Researcher: How does a nanobody grip a patch crowded with glutamates, whose charged groups give up water reluctantly, and broken up by prolines? That is the problem on this rhodanese-related sulfurtransferase from Desulfurobacteriaceae.

The target sequence is MSIEILIENLKEAIKADKEKPLYGNVDLHRARELIKELGAFVLDVRPPEHVERENAEEIGIPGAVYIPYPELPENLDRLPKPKNHPILVGCKTGKLANRVAGFLEAMGYVNVYVLDGDIDNLIECHRAHTEG

The starting nanobody, numbered sequentially along its chain, is QVQLAESGGGLVQAGGSLRLSCAASGRPLSDYSMGWFRQAPGKERDFVAGISRNGEYTYYADSVKGRFTITRDNYKNTLYLQMDSLKPEDTAVYYCKGRRPSTGSIRSYSVWGQGTLVTVSS

Backbone model:
């Protein structure tokens, strides 16, 4: 990636941030809206030691992918191809997910969101609504 | 479909060592990220150690870090857990888990072995 492409990517990401409150950090309610209404791609980046039960891919959230944070560079081909596809990144607290969001934005993704809080809350909500 | 079979469990004195093996058949182990889990009586299954498909990344629960070592030998199609400095609280049934990530329209799935009992006496 040339420096010129990187600059363009960052400009587009910053422009997109003007339409995203809190730089795309969303609570559980908004996260569920992004998934249900916009088809957001869910990216679970927790290291395995932080996964208490199941990761988002294992529970079967549609379109969800689990890539432990250290393995992200080797798994970029699993991300959505359209750079404007909405992506919701989650981890245990949102801190690691915000780092990943920055990486994605440098790659040219412009619709990146971060779940504020534990992605297990999203997983538990999905489990409750799809199985009982 | 991969099948997993654990072995190497047994009774050991506190401070001792054991090596667990998980033999895979049916599919190459290189397609899977692998892990060890354990379940003590009356408790939920807990994460112990994990290793990426190519072996480059290893992960450990805090309770075992520095004492346990996860390795894989993709040519022998086998996952290992070297357990050193064993404590009575390490007593559990140990399970091997393989997870194949989703690709295109093929969903991720996980497979578990049958478990091998490790008992650490004080």
């Amino acid at each position: 990636m040339s420096i010129e492409i990187l600059i363009e990517n960052l400009k587009e990401a910053i422009k997109a941030d003007k339409e995203k409150p809190l730089y795309g950090n969303v609570d559980l309610h908004r996260a569920r809206e992004l998934i249900k209404e916009l088809g957001a791609f869910v990216l679970d980046v927790r290291p395995p030691e932080h996964v208490e039960r199941e990761n988002a891919e294992e529970i079967g959230i549609p379109g969800a992918v689990y890539i432990p944070y250290p393995e992200l560079p080797e798994n970029l081909d699993r991300l959505p191809k359209p750079k404007n596809h909405p992506i919701l990144v989650g981890c245990k607290t949102g801190k690691l997910a915000n780092r990943v969001a920055g990486f994605l934005e440098a790659m040219g993704y412009v619709n990146v969101y971060v779940l504020d809080g534990d992605i297990d809350n999203l997983i538990e909500c999905h489990r409750a609504h799809t199985e009982g | 479909q991969v099948q997993l079979a654990e072995s190497g469990g047994g009774l050991v004195q506190a401070g001792g060592s054991l090596r667990l093996s998980c033999a895979a058949s049916g599919r190459p182990l290189s397609d899977y990220s692998m892990g060890w889990f354990r379940q003590a009586p009356g408790k939920e299954r807990d994460f112990v150690a994990g290793i990426s498909r190519n072996g480059e990344y290893t992960y450990y629960a805090d309770s075992v870090k520095g004492r346990f070592t996860i390795t894989r030998d993709n040519y022998k199609n086998t996952l290992y857990l070297q357990m050193d400095s064993l404590k009575p609280e390490d007593t559990a049934v140990y399970y091997c888990k393989g997870r194949r990530p989703s690709t295109g329209s093929i969903r991720s799935y996980s497979v578990w072995g049958q478990g091998t009992l490790v008992t650490v006496s004080s």

Modeller: The structures and outcomes here are all model predictions, so experiments might show something different. The nanobody's CDR2 and framework Phe47 cover target Pro48, Glu49, Pro70 and Glu71, while CDR3 meets target Glu57, Glu58, Tyr66 and Arg78. Every substitution is in the nanobody, and each round builds on and is compared with the current lead, initially this design.

Researcher: How would binding shift with Ser52 to Lys in CDR2 and Ser108 to Arg in CDR3?

Modeller: It would probably weaken greatly. The serines rest against target Glu71 and Glu57 respectively, and the variant has no reliable docking. Positive charge looks suitable, but either long side chain may lack room.

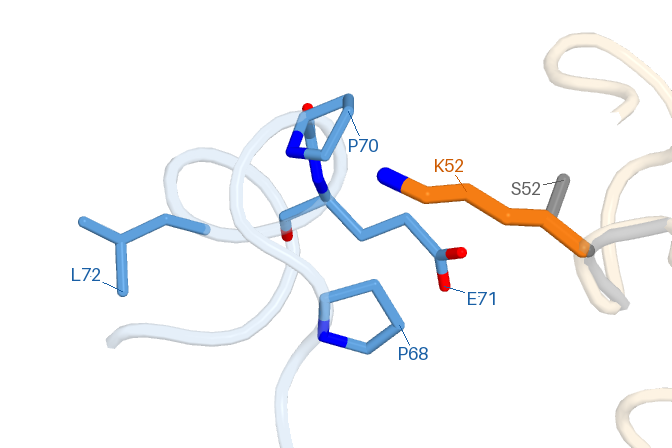
Ser52 to Lys, overlaid on the earlier pose near target Pro70 and Glu71, with the old side chain gray, the new orange and the target blue. Only one of the repeated predictions is pictured each time, with dashes for its possible hydrogen bonds; the discussion ignores those that don't recur across predictions.

Researcher: Which direction does affinity move with Ile106 to Thr and Arg107 to Pro in CDR3?

Modeller: Upward, by prediction, making this the current lead. Position 106 has no lasting contact either way, and position 107 merely stops grazing target Gly60, so contacts don't explain the gain. Proline might stiffen the loop, but neither substitution is tested alone.

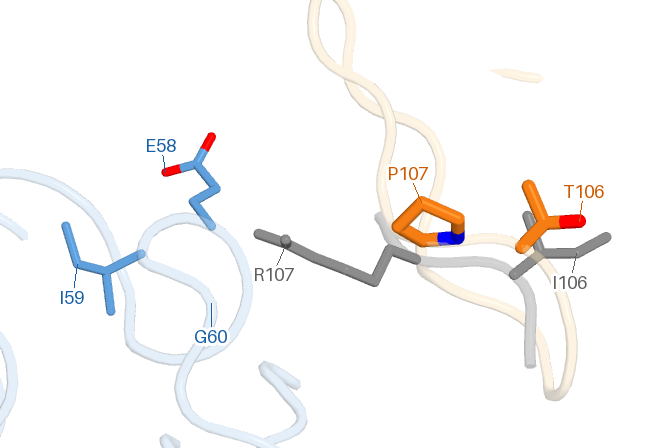
Ile106 to Thr and Arg107 to Pro, with target Glu58, Ile59 and Gly60.

Researcher: Is it a worse binder after Arg99 to Tyr and Ser110 to Glu in CDR3?

Modeller: Yes, it is predicted to bind far worse, with no dependable pose. Arg99 forms a salt bridge with target Glu57, and Ser110 hydrogen-bonds to target Glu58. Removing a positive charge while adding a negative one plausibly brings repulsion.

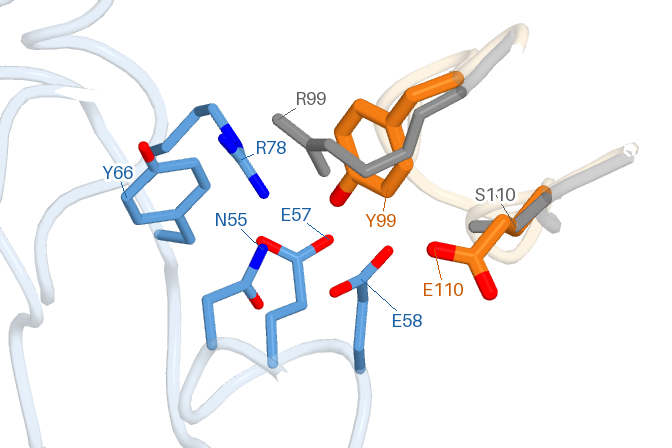
Arg99 to Tyr and Ser110 to Glu, overlaid on the earlier pose near target Glu57 and Glu58.

Researcher: What would Ser102 to Asp and Ser110 to His do in that loop?

Modeller: Binding would likely weaken. Ser102 hydrogen-bonds to target Glu57 and Arg78, and aspartate keeps only backbone-mediated bonds. His110 just brushes target Glu58, losing serine's hydrogen bond. Either loss could matter.

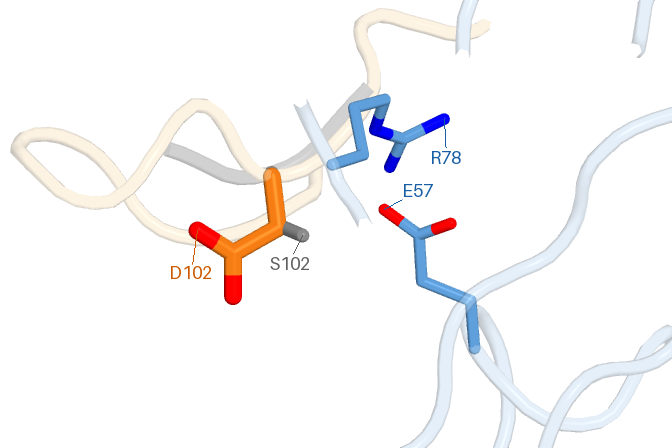
Ser102 to Asp, with target Glu57 and Arg78.

Researcher: Where does affinity go with Tyr59 to Ile in CDR2?

Modeller: Sharply downward in the prediction, and no convincing complex emerges. Tyr59 lies against target Pro48, Glu49 and Pro70 and hydrogen-bonds to target Glu71. Aromatic rings stack well on prolines, and isoleucine offers neither ring nor hydroxyl.

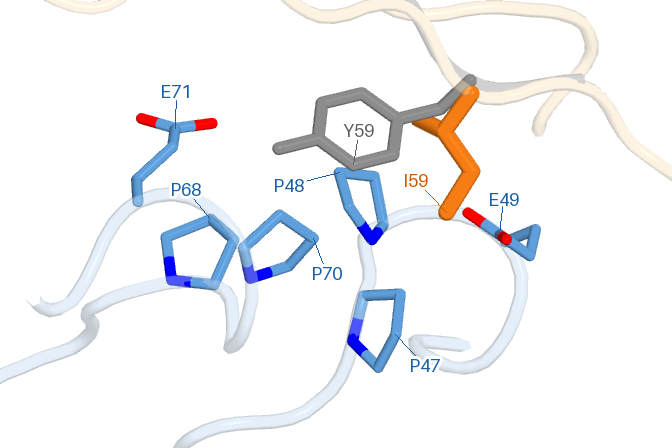
Tyr59 to Ile, overlaid on the earlier pose near target Pro48, Glu49, Pro70 and Glu71.

Researcher: Is binding worse after Tyr59 to His, with Lys97 to Leu in CDR3?

Modeller: Yes, far worse as modelled, and the docking is uncertain. Histidine's smaller ring may not span tyrosine's contacts, and leucine cannot replace Lys97's salt bridge with target Glu58. Their shares can't be separated.

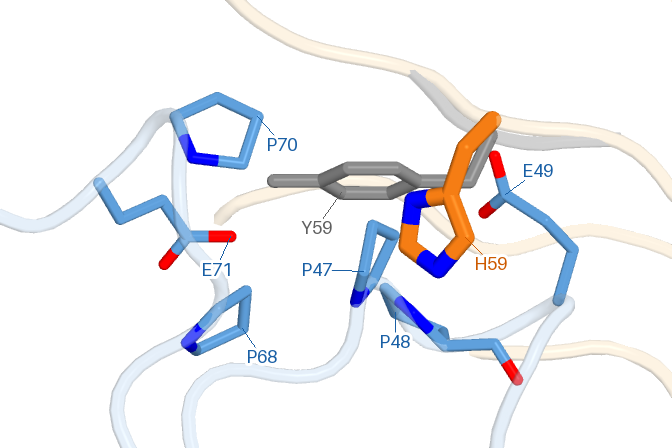
Tyr59 to His, overlaid on the earlier pose near target Pro48, Pro70 and Glu71.

Researcher: How would binding shift with Arg99 to Gly?

Modeller: It would probably weaken. Glycine gives up the salt bridge to target Glu57 and the packing against target Glu58 and Tyr66. Nanobody Ser102 also loses a hydrogen bond to that Glu57, and Ser108 its packing there, suggesting a large side chain at 99 supports the loop.

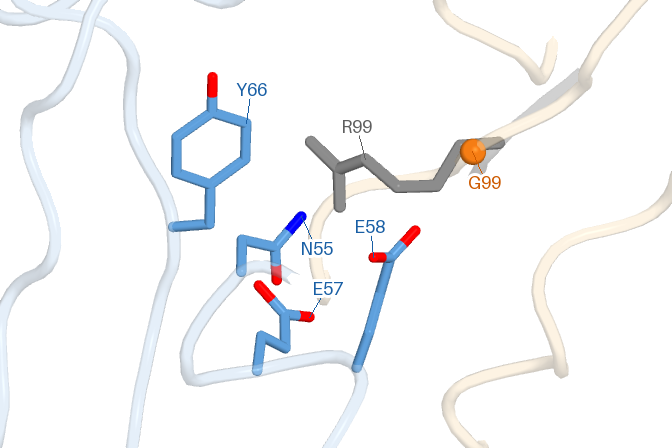
Arg99 to Gly, with target Glu57, Glu58 and Tyr66.

Researcher: Which way does affinity move with Tyr59 to Leu and Arg99 to Tyr?

Modeller: Steeply downward, the predictions say, with no trustworthy pose. Leucine, like isoleucine, lacks the ring and hydroxyl that serve target Pro70 and Glu71. That could suffice, so this says little about Tyr99.

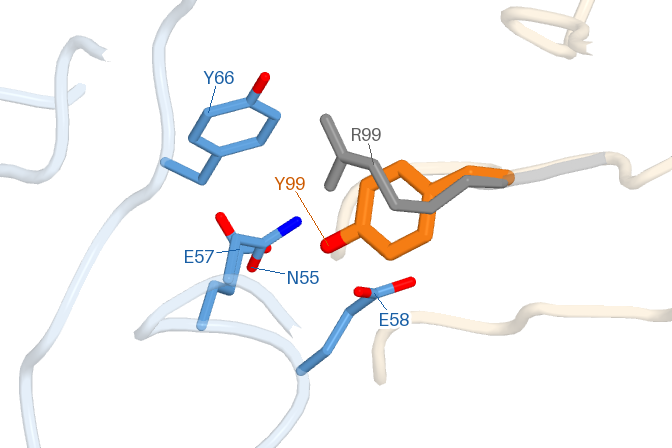
Arg99 to Tyr, overlaid on the earlier pose near target Asn55, Glu57 and Glu58.

Researcher: Is it a worse binder after Glu56 to Lys in CDR2?

Modeller: No, it is predicted to bind better and becomes the current lead. Glu56 sits near the like charge of target Glu74, whereas lysine forms a salt bridge with it. That apparently outweighs losing nanobody Tyr57's hydrogen bond to the target Pro70 backbone and Arg99's packing on target Tyr66.

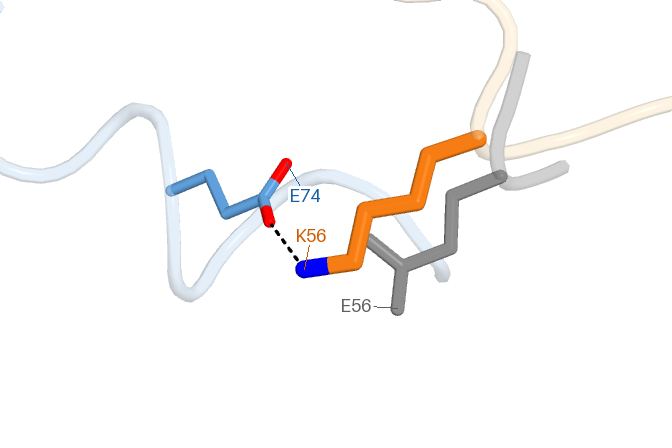
Glu56 to Lys, with target Glu74.

Researcher: What would Leu29 to Phe in CDR1 do, together with Arg99 to Tyr?

Modeller: Binding would probably strengthen, so both join the current lead. Position 29 has no persistent target contact before or after. Tyr99 trades the salt bridge for hydrogen bonds to target Asn55 and Glu57, and packs against target Asn55 and Glu58. Its earlier failures may reflect the accompanying substitutions, though Phe29 could contribute here.

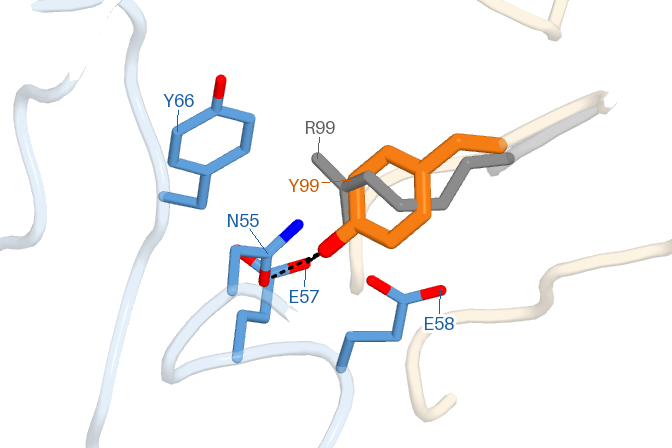
Arg99 to Tyr, with target Asn55, Glu57 and Glu58.

Researcher: Where does affinity move with Arg53 to His in CDR2 and Pro101 to Gly in CDR3?

Modeller: Essentially nowhere, by prediction, and the current lead stays. Position 53 loses a glancing contact with target Asn75, while 101 still skims target Glu57 and Arg78. Nanobody Ser102 stops packing against that Glu57, with little apparent cost.

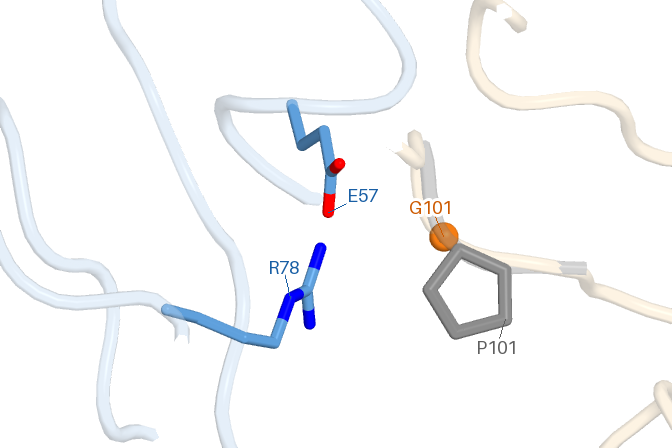
Pro101 to Gly, with target Glu57 and Arg78.

Researcher: Is binding worse after Asn54 to Ser in CDR2 and Tyr99 back to Arg?

Modeller: Yes, it is expected to be worse. Arginine regains the salt bridge to target Glu57 and packing on target Tyr66, but abandons target Asn55. Position 54 loses only a faint touch on target Glu74, so I suspect position 99.

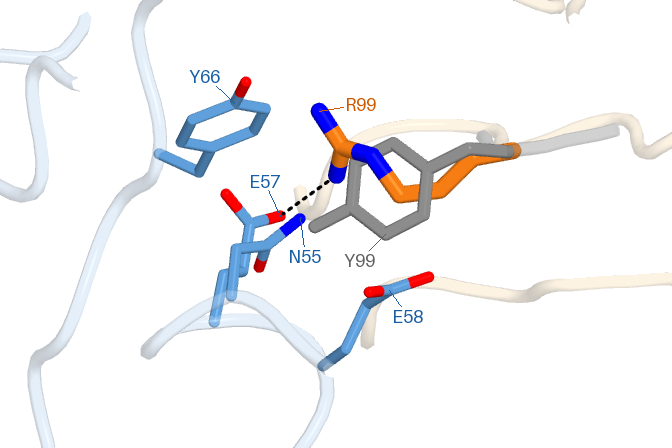
Tyr99 to Arg, with target Asn55, Glu57 and Tyr66.

Researcher: How would binding shift with Pro101 to Glu?

Modeller: It would likely weaken greatly. Glutamate packs against target Arg78 without forming a salt bridge, and nanobody Tyr99 loses its hydrogen bond to target Asn55. Since glycine is tolerated, I suspect added bulk or negative charge near target Glu57 more than the missing proline.

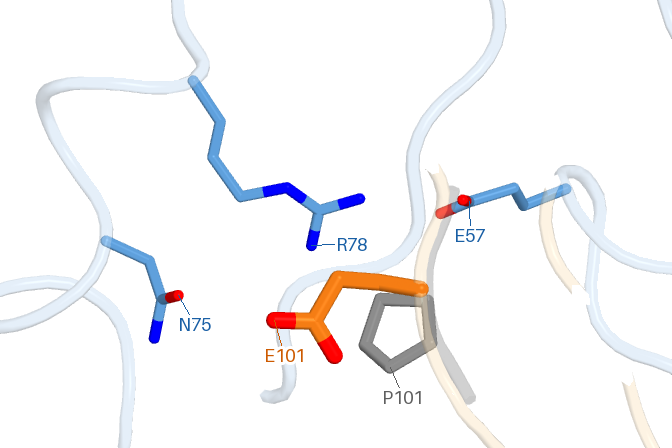
Pro101 to Glu, with target Glu57, Asn75 and Arg78.

Researcher: Which direction does affinity take with Ser108 to Gly?

Modeller: Far downward in the model. Serine sits against target Glu57, which glycine hardly reaches. That small loss doesn't fully explain the drop, and glycine may also loosen the loop.

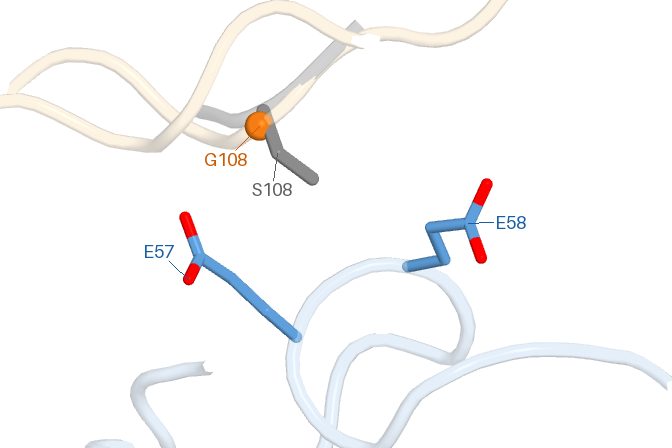
Ser108 to Gly, with target Glu57 and Glu58.

Researcher: Is it a worse binder after Asn54 to Ser and Ser110 to Ala?

Modeller: No, predicted binding is about the same, so the current lead remains. Ala110 loses the hydrogen bond to target Glu58 but still packs there, and nanobody Tyr59 gains contact with target Pro47. Smallness may matter more than the hydroxyl at 110. Ser54 again loses touch with target Glu74 yet seems harmless, which supports tyrosine's advantage over arginine at 99.

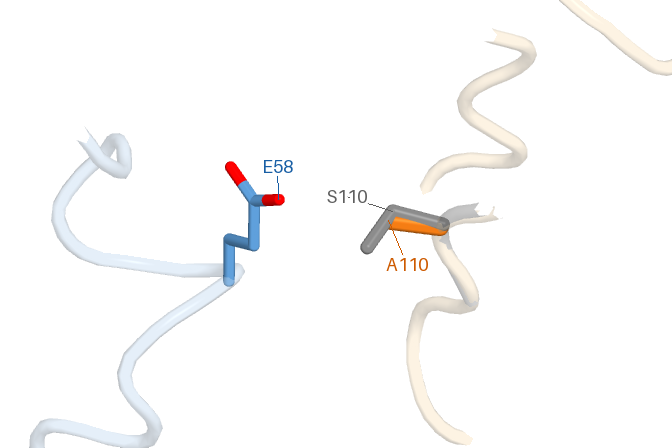
Ser110 to Ala, with target Glu58.

Researcher: What would Ser102 to Glu do?

Modeller: It would probably weaken binding. A backbone hydrogen bond and packing with target Glu57 survive, but serine's other bonds to target Glu57 and Arg78 go, and two negative charges now sit close. Nanobody Tyr99 also loses its bond to target Asn55. As with aspartate, an acid seems a poor substitute for this hydroxyl.

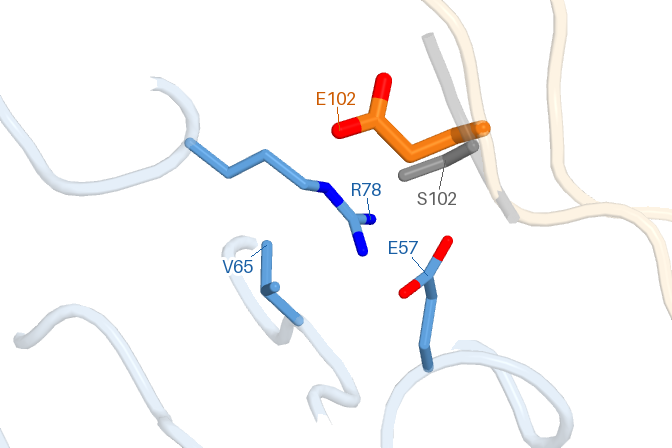
Ser102 to Glu, with target Glu57 and Arg78.

Researcher: Which design comes out best overall?

Modeller: The one carrying Phe29, Lys56, Tyr99, Thr106 and Pro107, which has a confidently modelled interface and far better predicted binding than the start.

Its sequence is QVQLAESGGGLVQAGGSLRLSCAASGRPFSDYSMGWFRQAPGKERDFVAGISRNGKYTYYADSVKGRFTITRDNYKNTLYLQMDSLKPEDTAVYYCKGYRPSTGSTPSYSVWGQGTLVTVSS

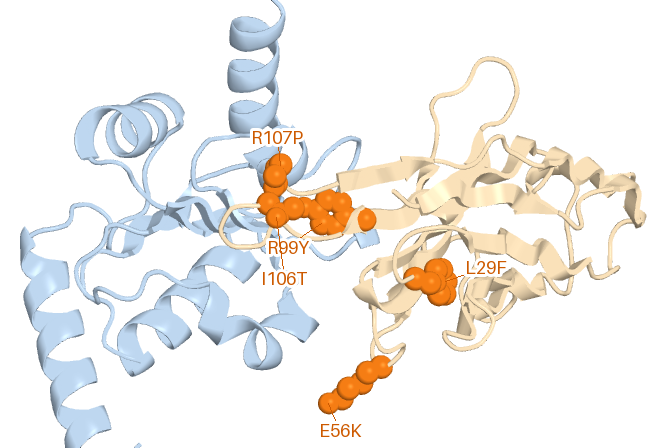
The final complex, with the target pale blue, the nanobody pale orange and side chains that differ from the start as orange spheres.

Researcher: So what does this target want from a binder?

Modeller: The predictions favor aromatic rings over its prolines, especially nanobody Tyr59, flanked by Phe47 and Tyr57. They favor Lys56 opposite target Glu74, and retain Lys97 opposite target Glu58. At nanobody position 99 they lean toward tyrosine, which reaches both target Asn55 and Glu57. Around target Glu57, Glu58 and Arg78, they favor small side chains: serine at nanobody positions 102 and 108, and serine or alanine at 110.

They argue against acids at 56, 101 and 102, glycine at 99 or 108, and replacing Tyr59. Less certainly, they discourage long or bulky side chains at 52, 108 and 110, even positive ones facing a glutamate.